# Varying a nanobody against a bacterial DUF302 protein

A lysine on a helix of the target, a bacterial DUF302 domain-containing protein, stands out at this binding site: the starting nanobody surrounds it with both acidic and hydrophobic side chains. None of these binders was made or assayed, so all structures and binding effects are predictions.

Target sequence: MIDVPSPFSVPDTMARLESILKEKGLTIFARVDHSGEAEKAGLQIRPTQLLIFGSPKGGTPLMVATPSVAIDLPLKALVWEDERGKVRISYNAPEYLQQRHSFPFDFLKNIAGAGTLIQKAVE

Starting nanobody: EVQVVESGGGLVQPGGSLRLSCAASGFSLSRPISLVAWYRQAPGNQHERVAIIIGGYGGLYRDSVKGRFTISRDNAKNTGYLQMNSLKSEDTAVYYCATGEHYPTDGGDDEDYWGQGTQVTVSS

Predicted starting complex, target first:
Amino acid sequence: MIDVPSPFSVPDTMARLESILKEKGLTIFARVDHSGEAEKAGLQIRPTQLLIFGSPKGGTPLMVATPSVAIDLPLKALVWEDERGKVRISYNAPEYLQQRHSFPFDFLKNIAGAGTLIQKAVE
Amino acid sequence: EVQVVESGGGLVQPGGSLRLSCAASGFSLSRPISLVAWYRQAPGNQHERVAIIIGGYGGLYRDSVKGRFTISRDNAKNTGYLQMNSLKSEDTAVYYCATGEHYPTDGGDDEDYWGQGTQVTVSS
Repeated sequence: MIDVPSPFSVPDTMARLESILKEKGLTIFARVDHSGEAEKAGLQIRPTQLLIFGSPKGGTPLMVATPSVAIDLPLKALVWEDERGKVRISYNAPEYLQQRHSFPFDFLKNIAGAGTLIQKAVE
Repeated sequence: EVQVVESGGGLVQPGGSLRLSCAASGFSLSRPISLVAWYRQAPGNQHERVAIIIGGYGGLYRDSVKGRFTISRDNAKNTGYLQMNSLKSEDTAVYYCATGEHYPTDGGDDEDYWGQGTQVTVSS
């Protein structure tokens, strides 16, 4: 798992990440507000939100080559605040996904580019 | 004008080491969106990517070279490197450095700029 520190709040980091992903033509498939859903249930956790995003052009060839990878696609970014109040974006390393599903090395490029956009969201 | 120039190839014995350099001009390797990749081609074979730095990750490697090759870059010198250890005869090839901007939206080929290649020969 790769962690990227953010100088922004969880909601602001989510908004910045979503904006950059959309600008670059990626699809936002879902937003999961874990801390908001917990609050509705009368429970509290630190701010925690998940963004599910991707591109069929990048992901479909990977799923054709190695169908099991679909359990881990679309890509996900977790935006969360730790116990020290530090905000992070966490996502699966491309190598982790490659090792888990054993898809060919040449397909790593299809999913590796998200890291560039995640870095841009916190600049 | 963008130029990419490889150097550091040569003749080595099996088990030896070489360090390839990839000097870029007219294009910055230091940007997070920039990729650096090393490809190789043996006679009669297609190009294969052996190592890549992309998307803010550390080096990613083809299984046949993992543990023996290390890709890196020196942003101050605008230069990429491929450290090749424990060389085998099957590593004999022309090695190419490639670079460009990686955009995650198309999954396509982002290696816009290629060097002329440097010969690596591993023989006893």

Numbering is sequential along each chain and follows no antibody scheme. The lysine is target K109, which forms salt bridges with binder D109 and E111 in CDR3. On the binder's framework, R49 and R62 rest against target F105 and pair with target D106.

## 1. I54Y

Binder I54, in CDR2, lies against target K109 and A112. Changing it to tyrosine is predicted to weaken binding, so the starting design stays. The variant cannot be placed reliably on the target, leaving no new contacts to inspect. The ring may be too bulky to fit beside the helix.

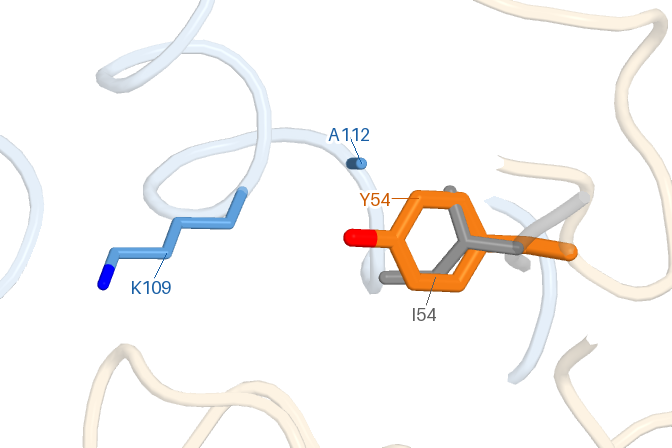
I54Y, with the old side chain in gray, the new one in orange, and target K109 and A112 in blue. In every panel, a dashed line is a polar contact in that particular model; some don't hold up in repeat predictions, and the text doesn't count them.

## 2. H102W

In CDR3, tryptophan replaces a histidine that leans on target K109. The modelled interaction gets much stronger, making this the best design so far.

Binder W102 hydrogen-bonds to the backbone of target K109 and covers target G113, while its own backbone bonds to target K24. Glycine leaves a helix surface exposed, which probably suits a broad ring carrying a hydrogen-bond donor.

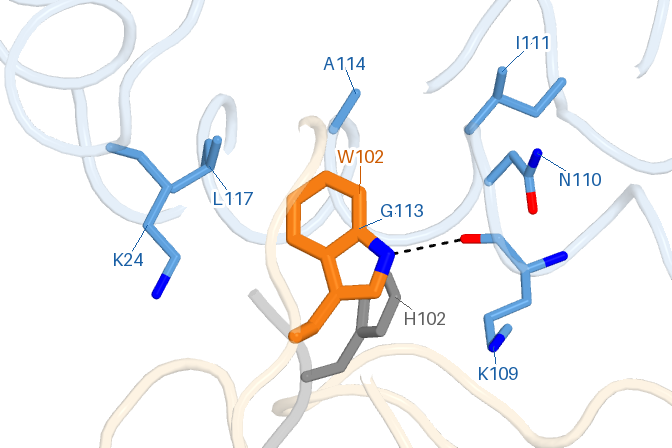
H102W among target K24, K109, G113 and A114.

## 3. I33Q

Binder I33, in CDR1, now touches target K24, T116 and L117. With glutamine here, predicted binding is about the same, and the change is set aside. Of those partners, glutamine keeps only L117. Contacts elsewhere are both gained and lost, and may balance out.

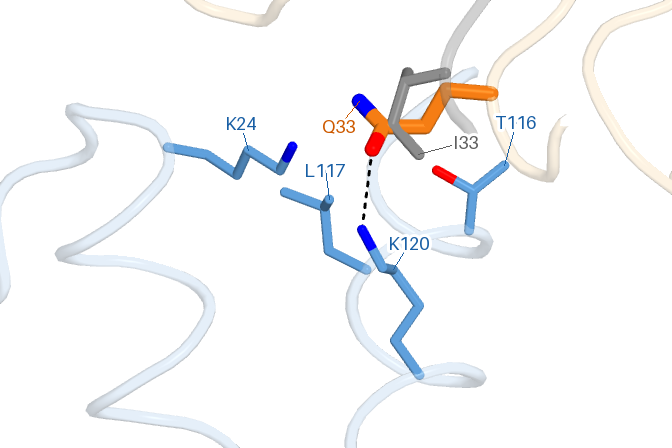
I33Q beside target K24, T116, L117 and K120.

## 4. W102Q

Glutamine takes the place of binder W102, which contacts target K24, K109 and G113. This is predicted to weaken binding greatly, so tryptophan remains. No trustworthy bound arrangement emerges. Glutamine can also donate a hydrogen bond, which suggests that the large, rigid ring matters.

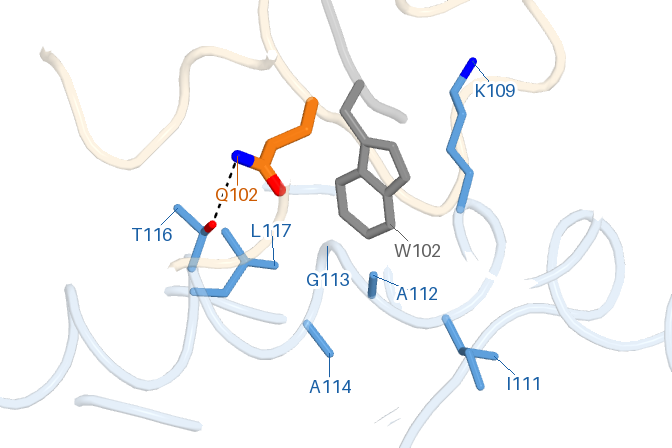
W102Q with target K109, I111, G113 and A114.

## 5. I33D

This variant puts aspartate in place of binder I33, the neighbor of target K24, T116 and L117. The change is predicted to strengthen binding and joins H102W in the best design so far.

Binder D33 trades the isoleucine's packing for a salt bridge to target K24. Since neutral glutamine brings no gain, the negative charge is the likely advantage.

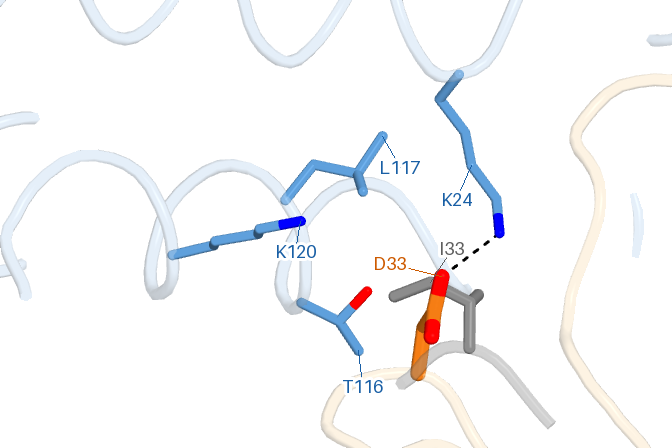
I33D near target K24, T116, L117 and K120.

## 6. D110L

Binder D110, in CDR3, only grazes target K109. With leucine there, the modelled interaction gets weaker, and aspartate is retained.

Leucine makes equally little contact, so its direct interactions do not explain the result. Removing a negative charge near the lysine, or altering the loop's shape, could be responsible.

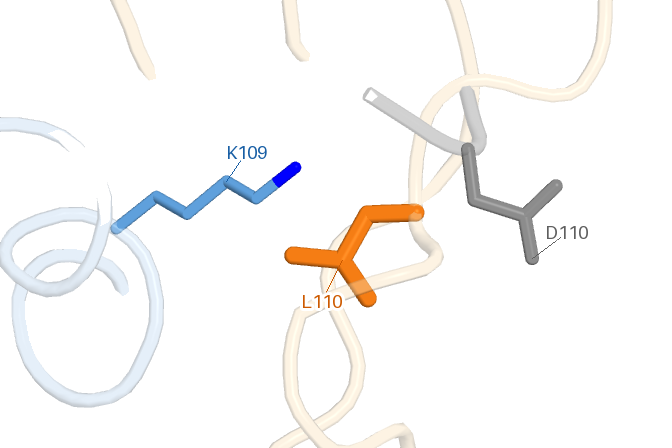
D110L near target K109, with the old binder overlaid on the new pose.

## 7. D106Y

Tyrosine replaces binder D106, a CDR3 residue in faint contact with target K109 and N110. Predicted binding holds level, and the best design so far stands.

The tyrosine reaches target P61, F107 and N110 and makes a main-chain hydrogen bond with target K57. Losing the charge near these lysines may cancel the added packing.

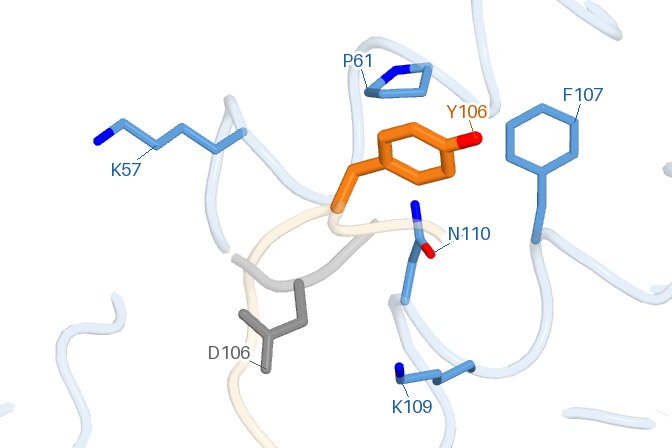
Binder D106Y with target K57, P61, F107, K109 and N110.

## 8. Y57L

In CDR2, binder Y57 now just brushes target Y91 and is changed to leucine. The modelled interaction gets stronger, so the change is carried forward.

Leucine settles onto target G115 and T116. The smaller hydrophobic side chain seems to fit the helix surface more closely than the ring does.

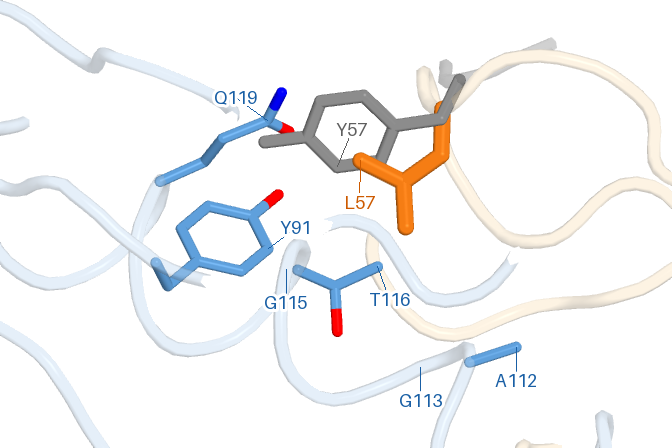
Y57L with target Y91, G115 and T116.

## 9. T105N

Binder T105, in CDR3, has marginal contact with target K57 and G58. Asparagine leaves predicted binding essentially unchanged, so threonine stays. The amide hydrogen-bonds to target S55, and the residue rests on target K57. The new bond may merely replace one made with water.

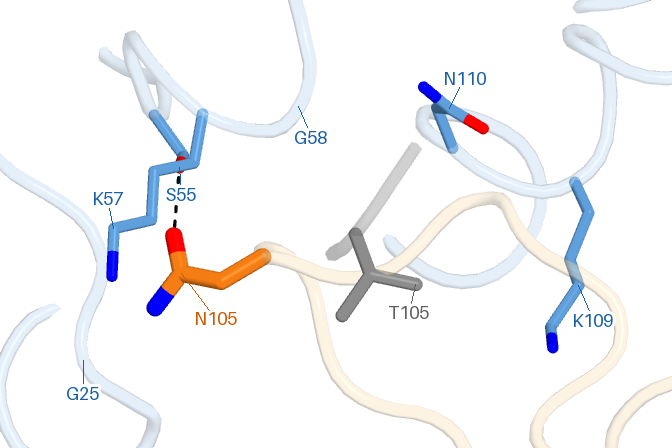
T105N beside target S55, K57 and G58.

## 10. L60F

Binder L60, in CDR2, sits against target E95 and L108. Phenylalanine makes no clear difference to the modelled interaction and is not kept. Its ring also reaches target P94, F105 and A112, so touching more of the target does not guarantee a better prediction.

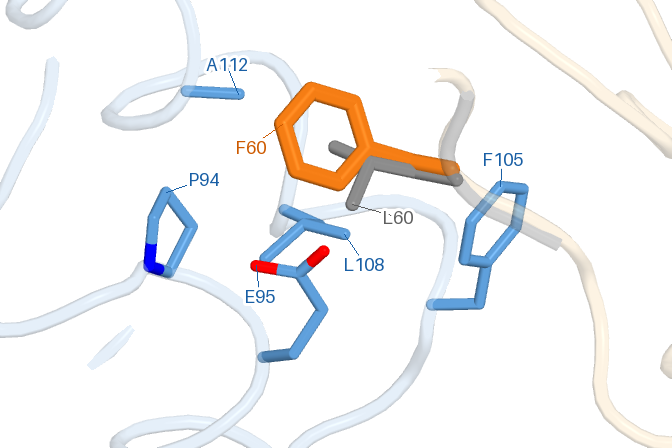
L60F against target P94, E95, F105, L108 and A112.

## 11. L60H

The same leucine, still against target E95 and L108, becomes histidine. Binding is predicted to be about as strong as before, and leucine remains. Histidine adds contacts with target P94 and F105. The position appears to tolerate different shapes and polarities.

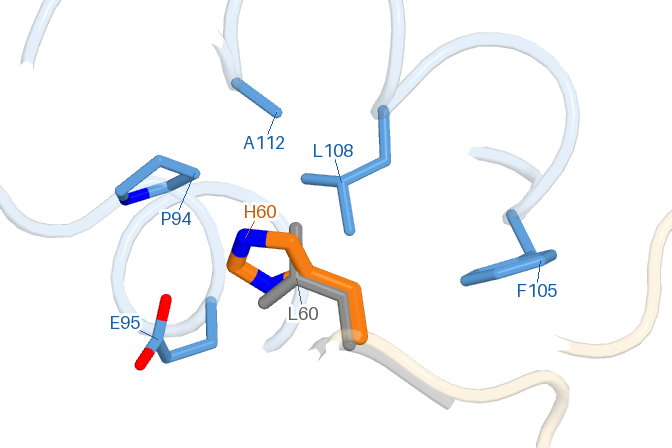
L60H against target P94, E95, F105, L108 and A112.

## 12. Y103N and T105N

Two CDR3 residues become asparagine: binder Y103, which lies on target K24, and binder T105, which skims target K57 and G58. Together they are predicted to strengthen binding, and both enter the best design so far.

Binder N103 has no lasting target contact, while binder N105 hydrogen-bonds to target S55 and the backbone of target G25. Target K109 gains a salt bridge from binder D106 and exchanges a backbone partner, binder G108, for binder D109. The loop may be reseating itself. T105N alone makes no clear difference, so Y103N appears necessary, either in its own right or through the pairing.

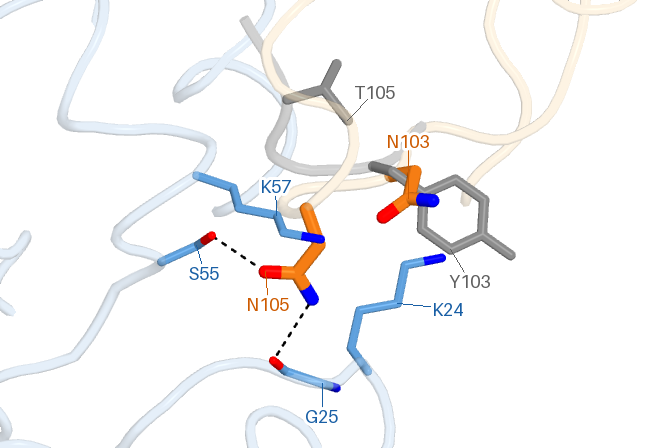
Y103N and T105N near target K24, G25, S55 and K57, with the old binder overlaid on the new pose.

## 13. L60H

On this updated design, histidine again replaces binder L60, which touches target E95 and L108. The modelled interaction is little altered, and the change is dropped. Histidine now hydrogen-bonds to target E95, but the salt bridge from binder D106 to target K109 disappears, possibly offsetting it.

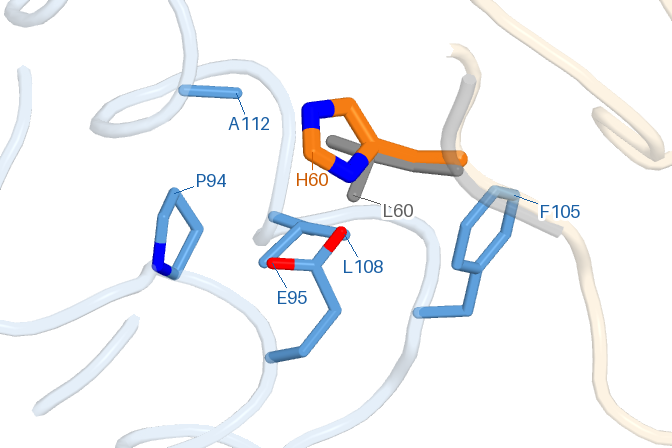
L60H with target P94, E95, F105, L108 and A112.

## 14. E101D

Binder E101, in CDR3, forms a salt bridge with target K24. Shortening it to aspartate has no evident effect on predicted binding, so glutamate stays.

Aspartate scarcely reaches that lysine, and binder D106 and D109 lose bonds to target K109. The contacts do not explain why these losses are tolerated.

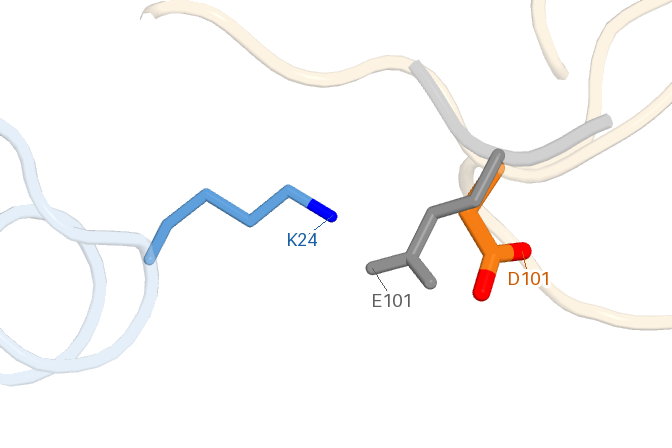
E101D beside target K24.

## 15. S28T and G107P

Binder S28, in CDR1, has no persistent target contact and becomes threonine. Binder G107, in CDR3, lightly touches target K57, P61 and N110 and becomes proline. Predicted binding stays much the same, and neither change is kept.

Threonine likewise finds no steady partner. Proline rests on target N110, and its backbone bonds to target K109, but binder D106 and D109 lose bonds to that lysine, perhaps an even trade.

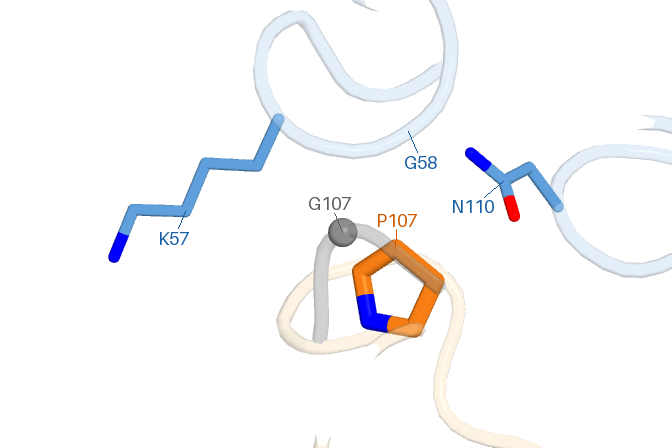
G107P near target K57, G58 and N110.

## What the target wants

The best design overall is variant 12, carrying I33D, Y57L, H102W, Y103N and T105N. Its modelled interaction is much stronger than that of the starting nanobody, and its interface is predicted with confidence.

Final nanobody: EVQVVESGGGLVQPGGSLRLSCAASGFSLSRPDSLVAWYRQAPGNQHERVAIIIGGLGGLYRDSVKGRFTISRDNAKNTGYLQMNSLKSEDTAVYYCATGEWNPNDGGDDEDYWGQGTQVTVSS

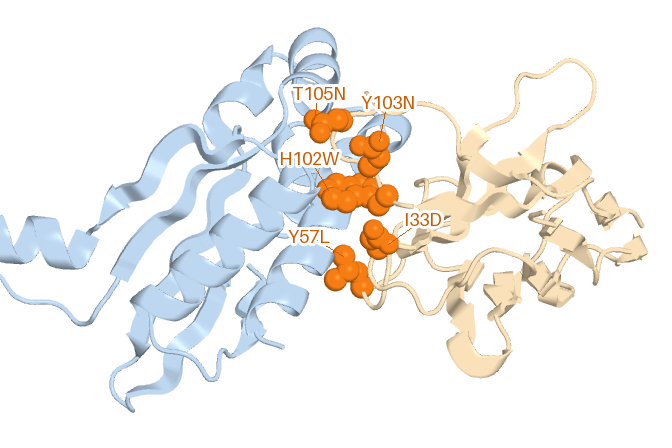
The final complex, with the target in pale blue, the binder in pale orange, and side chains that differ from the start as orange spheres.

Above all, the predictions favor tryptophan at binder position 102, lying over target G113. Along the same helix they prefer aliphatic side chains, isoleucine at binder 54 and leucine at 57. They also favor acidic partners for the lysines: binder D33 and E101 for target K24, and binder D106 and E111 for target K109, although positions 101 and 106 tolerate the alternatives tried. Asparagines at binder 103 and 105 are favored together, and the framework arginines keep their contacts with target F105 and D106.

The predictions argue against glutamine at binder 102, tyrosine at 54 and leucine in place of the aspartate at 110. At binder 60, leucine is enough, since the rings tried there add contacts without a predicted gain in binding.